Researcher: The target is dynein light chain from Mesangiospermae: MPRLESKRLALALKKEFDTTYGPAWHCIVGTSFGSYVTHSLGGFLYFSVDKVYVLLFRTAVEPLSYLR

The starting nanobody, numbered sequentially, is: QVQLVESGGGVVQTGDSLMLSCTVSGHTSSVVLAGWFRQTPRKQREFVAAILTRAGYPIYGNSVKGRFTVSRDNAKNMVYLRMNSLKPEDTAVYFCAVITRPRGNLRSPEAYDYWGQGTQVTVSS

Modeller: All structures and outcomes here are computed predictions, not measurements.

Researcher: Is the variant with T53->L, in the binder's CDR2, predicted to bind more strongly?

Modeller: No, it appears comparable. T53 makes a backbone hydrogen bond to target E16, whereas the leucine finds no lasting partner. The binder shifts, loosening contacts with target A12, L13 and E16 while gaining others with Y21, L45 and F47. These may cancel out. The starting design remains the parent, the best design so far.

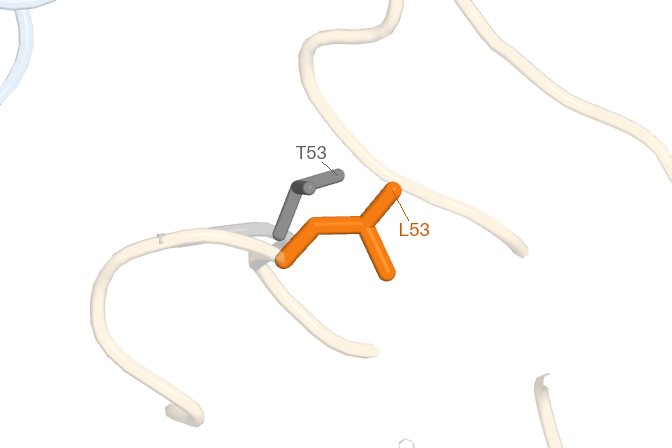
T53->L with the old binder overlaid on the new pose, old side chain gray and new orange; target residues, blue in close-ups, are too distant to appear. Only one of the repeated predictions is pictured each time, with dashes for its possible hydrogen bonds; the text counts only contacts that most of the models share.

Researcher: What does R103->D, in CDR3, do to the strength of the complex?

Modeller: Nothing notable is predicted. The arginine only grazes target L45. The aspartate rests against G42 and hydrogen-bonds to F44, backbone to backbone, and binder P102 gains similar bonds. However, binder V32 and L52 lose some packing on the target's helix, perhaps offsetting this. The parent stays.

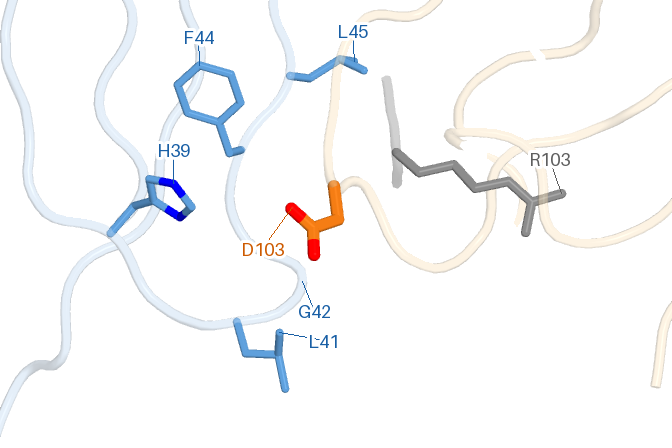
R103->D beside target H39, L41, G42, F44 and L45.

Researcher: Is the variant with G104->Y, also in CDR3, a tighter or a looser binder?

Modeller: Looser, by prediction, so it is dropped. The glycine lies lightly along target F44 to F47. With tyrosine, the binder has no reliable placement, so I can only infer that a bulky ring suits this stretch of the loop poorly.

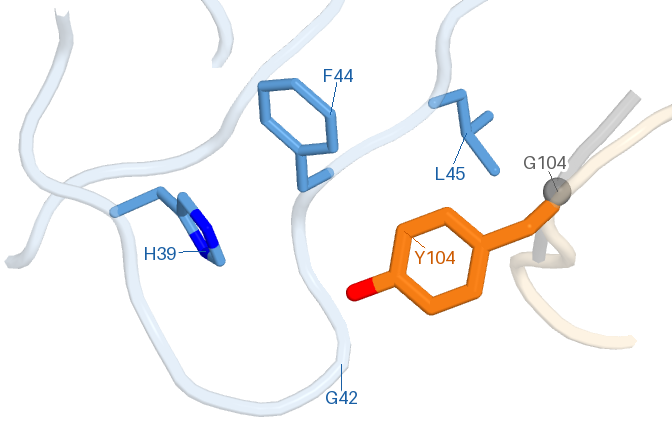
G104->Y with target H39, G42, F44 and L45.

Researcher: Would you expect R103->S to destabilise the complex?

Modeller: No, predicted stability stays about the same, and the parent is unchanged. Serine makes the same backbone bond to target F44 as aspartate, with the same gains and losses elsewhere. Positive, negative and neutral residues fare alike, suggesting this side chain matters little in this pose.

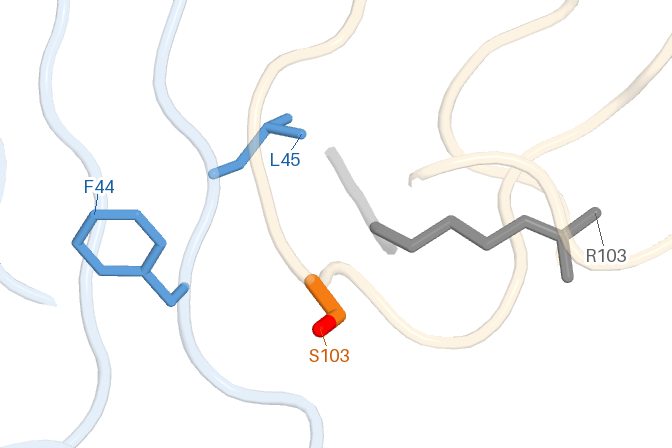
R103->S beside target F44 and L45.

Researcher: Does binding improve with V31->S in CDR1, I59->Y in CDR2 and G104->R together?

Modeller: No, predicted binding is on a par, and none is kept. Binder residue 31 only brushes the target either way. The tyrosine retains isoleucine's contact with target V49 and also reaches L9, while the arginine just skims L45. So a large residue at 104 can be tolerated here, at least in this combination.

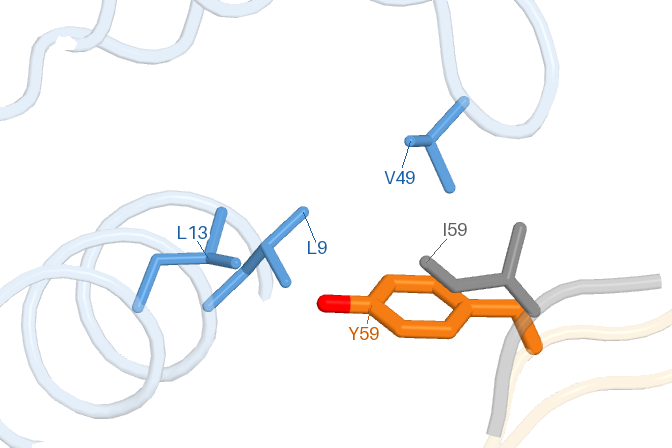
I59->Y with target L9, L13 and V49.

Researcher: Is the variant with P102->L, in CDR3, predicted to bind more strongly?

Modeller: Yes, it appears to, and it becomes the parent. Proline sits against target F17, Y21, W25 and L45. Leucine settles against F17 and F47, and the binder shifts. Some packing on target E16 and Y21 goes, but binder Y57 reaches R8, G104 pairs with the backbone of S48, and N105 bonds to the backbone of D50. Leucine probably suits the two aromatic rings, and removing proline's constraint may help the loop align with the target's strand.

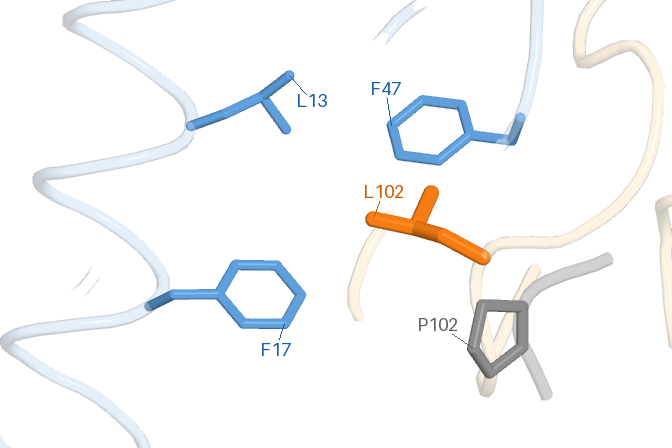
P102->L with target L13, F17 and F47, the old binder overlaid on the new pose.

Researcher: What do Y57->I in CDR2, with L102->D and R107->L in CDR3, do to the complex?

Modeller: They are predicted to weaken it greatly, and are discarded. In the parent, Y57 lies on target R8, L9 and A12, L102 on F17 and F47, and R107 forms a salt bridge with D50. The variant has no dependable pose. Putting a charge against two phenylalanines is a plausible cause, but the three changes cannot be separated here.

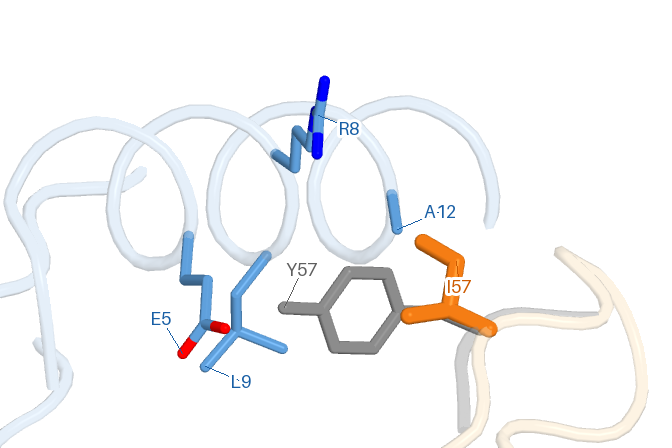
Y57->I with target E5, R8, L9 and A12, the variant overlaid on the parent's pose.

Researcher: Do R54->Y and I59->E in CDR2, plus G104->S, give a tighter or a looser binder?

Modeller: A far looser one is predicted, with no trustworthy pose, so the parent stands. Its R54 contacts target E16 and T20, I59 touches V49, and G104 bonds to S48. Glutamate may be unwelcome beside the nonpolar V49, or the strand pairing may need glycine's flexibility, but no single change can be blamed.

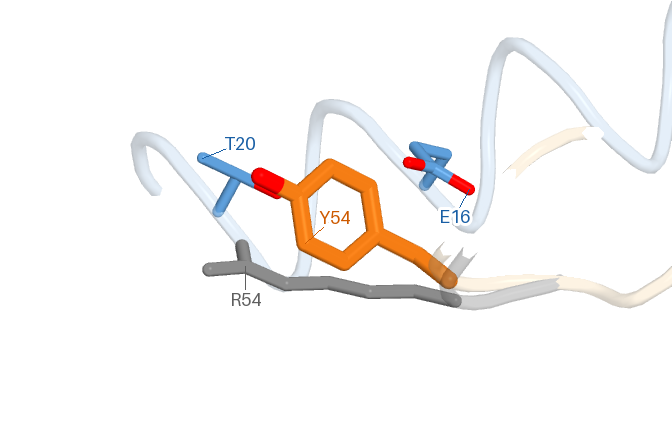
R54->Y with target E16 and T20, the variant overlaid on the parent's pose.

Researcher: Would you expect V31->I, R54->G and Y57->F together to destabilise the complex?

Modeller: No, the complex is predicted to be stabilised, and all three carry forward. Binder residue 31 has no persistent contact before or after. Glycine at 54 gives up arginine's packing and its hydrogen bond to target T20, yet keeps the backbone bond to E16. Phenylalanine loses tyrosine's bond to the backbone of E5 but still covers R8, L9 and A12. Those polar contacts seem dispensable, though the contacts explain neither the gain nor which change brings it.

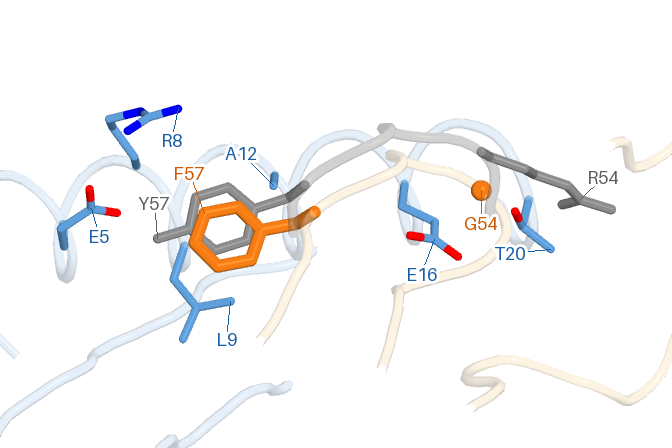
Y57->F and R54->G with target E5, R8, L9, A12, E16 and T20.

Researcher: Does binding improve with R103->K, G104->L and L106->Y, all in CDR3?

Modeller: No, predicted binding declines sharply, and the parent is retained. R103 hardly meets the target, but G104 and L106 both pair with the backbone of target S48, and L106 also nestles against F47 and V49. No convincing pose emerges for the variant. Added bulk at 104 or 106 may disrupt that close pairing.

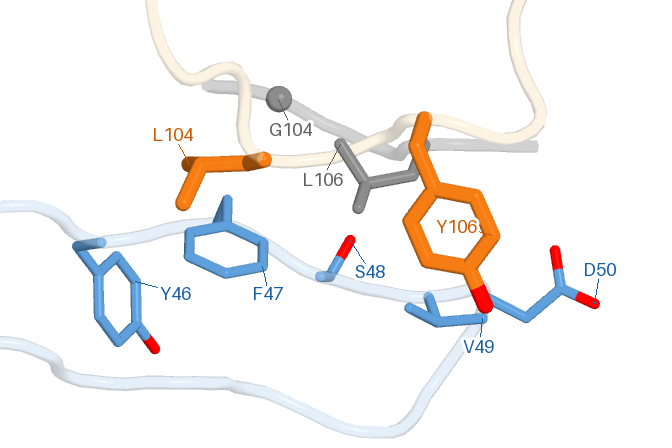
L106->Y and G104->L along target Y46 to D50, the variant overlaid on the parent's pose.

Researcher: Is the variant with R107->L alone predicted to bind more strongly?

Modeller: Yes, it appears stronger and becomes the parent. Arginine lies against target V49 and D50, forming a salt bridge with the latter. Leucine keeps both packing contacts, although the bridge goes, as does one hydrogen bond from binder N105 to D50. Exposed salt bridges often contribute little because water competes for the charges, so nonpolar cover for V49 may be worth more. This also suggests the earlier trio containing R107->L suffered from its changes at 57 or 102.

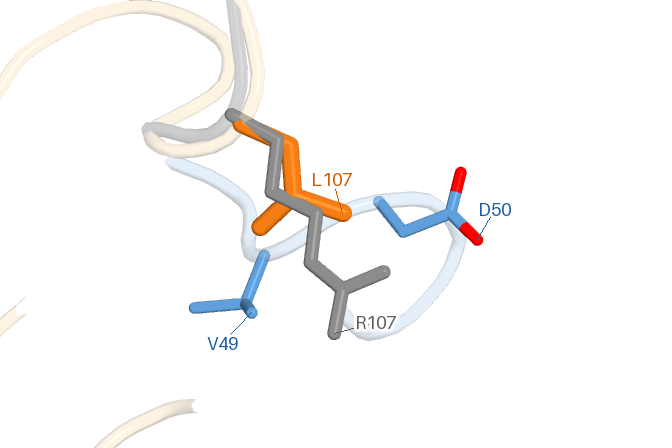
R107->L beside target V49 and D50.

Researcher: What does N105->R, in CDR3, do to the strength of the complex?

Modeller: It weakens it greatly in the prediction, and is not kept. Asparagine hydrogen-bonds to the backbone of target D50. Arginine holds no stable contact, and the binder adopts a different pose. A positive charge might seem a natural partner for D50, but the site probably needs a short polar side chain that fits against the backbone.

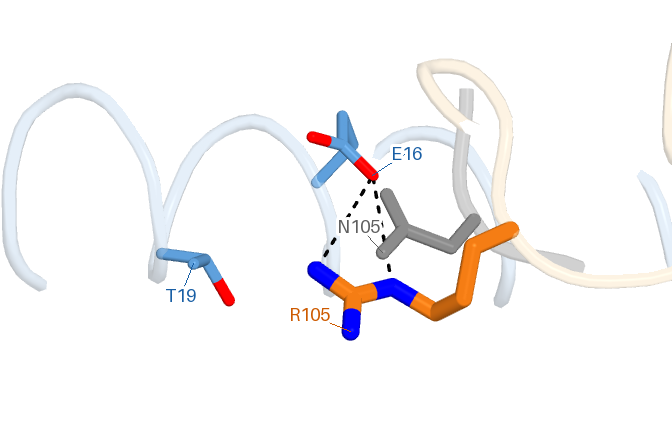
N105->R with target E16 and T19, the old binder overlaid on the new pose.

Researcher: Is the F57->D variant a tighter or a looser binder?

Modeller: Looser, as modelled, so phenylalanine stays. Its ring covers target R8, L9 and A12 on the helix. Aspartate ends up elsewhere, bonding to the backbone of G42, G43 and F44 in a different pose. The helix patch apparently favors a broad nonpolar face over a charge, even with R8 available.

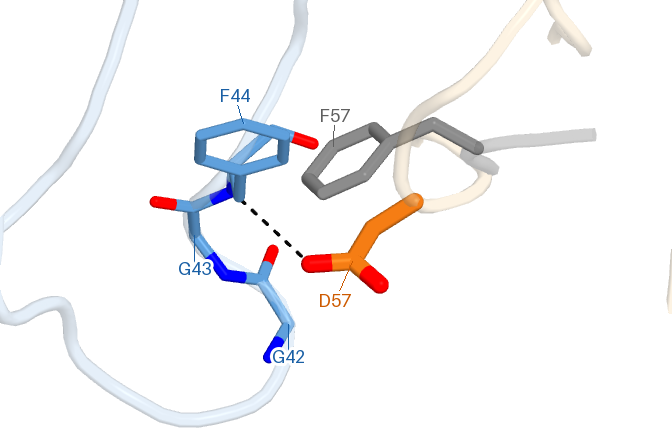
F57->D with target G42, G43 and F44, the old binder overlaid on the new pose.

Researcher: Would you expect F57->I, I59->R and L106->Y together to destabilise the complex?

Modeller: Yes, it is predicted to be severely destabilised, and the parent holds. The changes replace the ring on the target's helix, the isoleucine on V49 and the leucine on F47 and V49, leaving no credible pose. Isoleucine at 57 and tyrosine at 106 each recur in a much weaker variant, which makes them suspects, but neither is tested alone.

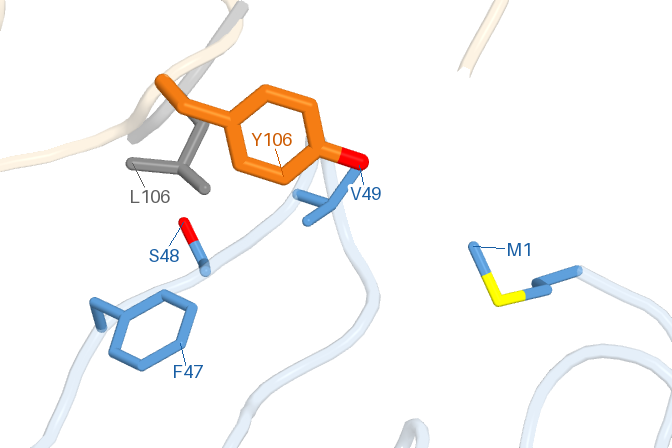
L106->Y with target M1, F47, S48 and V49, the variant overlaid on the parent's pose.

Researcher: Does binding improve with L107->N?

Modeller: No, predicted binding declines, so leucine stays. Asparagine still touches target V49, but trades packing on D50 for a hydrogen bond to its backbone, while binder N105 loses its own bond there. One bond merely replaces another. With leucine ahead of both arginine and asparagine, this position seems to prefer a nonpolar side chain.

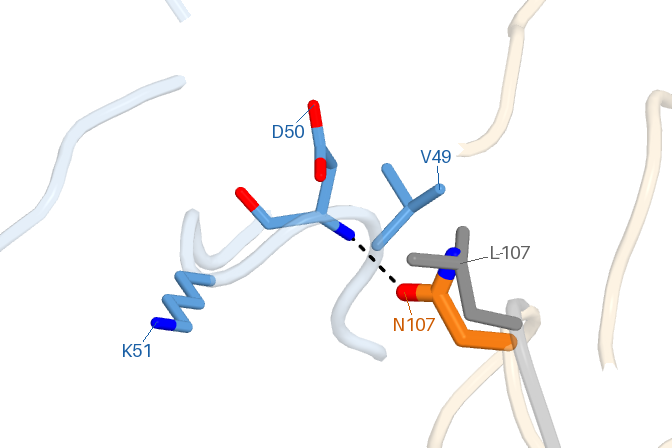
L107->N beside target V49, D50 and K51.

Researcher: Is the L102->I variant predicted to bind more strongly?

Modeller: No, it appears to bind more weakly and is set aside. Both residues touch target F17, L45 and F47, so the contacts do not explain the difference. Isoleucine branches closer to the backbone, which may fit these neighbours or the loop's shape less well.

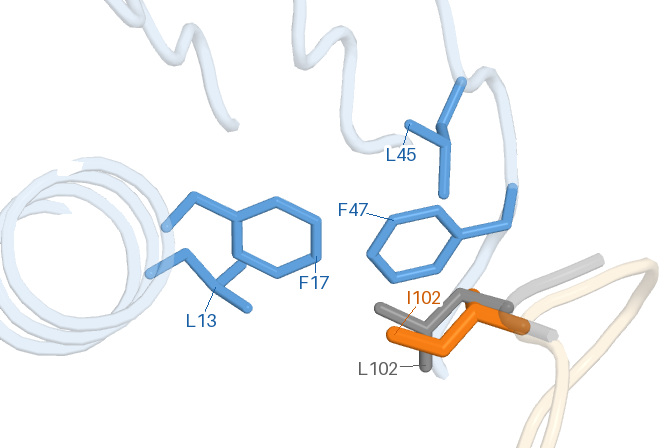
L102->I with target L13, F17, L45 and F47.

Researcher: Which design is best overall?

Modeller: The one carrying V31->I, R54->G, Y57->F, P102->L and R107->L. It is predicted to bind far better than the start, with moderate confidence in the modelled interface.

Its sequence is: QVQLVESGGGVVQTGDSLMLSCTVSGHTSSIVLAGWFRQTPRKQREFVAAILTGAGFPIYGNSVKGRFTVSRDNAKNMVYLRMNSLKPEDTAVYFCAVITRLRGNLLSPEAYDYWGQGTQVTVSS

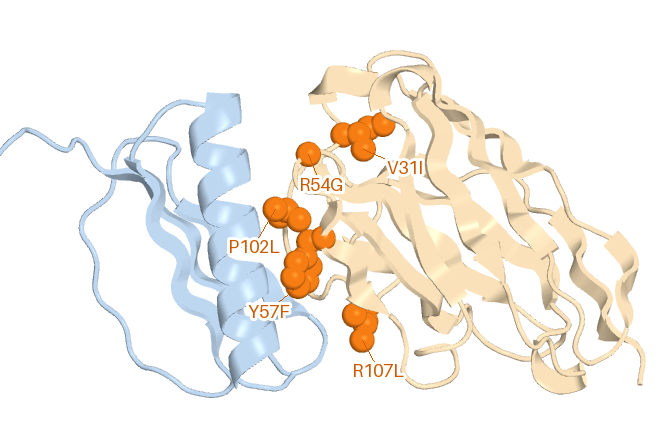
The whole final complex, target pale blue and binder pale orange, with side chains that differ from the start as orange spheres.

Researcher: What does this target want from a binder?

Modeller: The predictions favor nonpolar cover across its helix and neighbouring strand, supported by hydrogen bonds to the backbone and to E16. On the helix, they favor an aromatic ring at binder 57 over target R8, L9 and A12. Binder V32 and L52 cover F17 and L13, while the backbone at 54 and 55 holds E16.

Along the strand, they favor leucine at binder 102 against target F17, L45 and F47, and at 107 against V49 and D50. The best design also keeps I59 on V49, G104 and L106 paired with S48, and a short polar N105 bonded to D50's backbone.

They disfavor aspartate at 57, arginine at 105, polar residues at 107 and even isoleucine at 102. Added bulk at 104 or 106 looks risky, though most of that evidence comes from combined changes. Above all, the predictions favor a close fit over charges chosen to pair with target R8 or D50.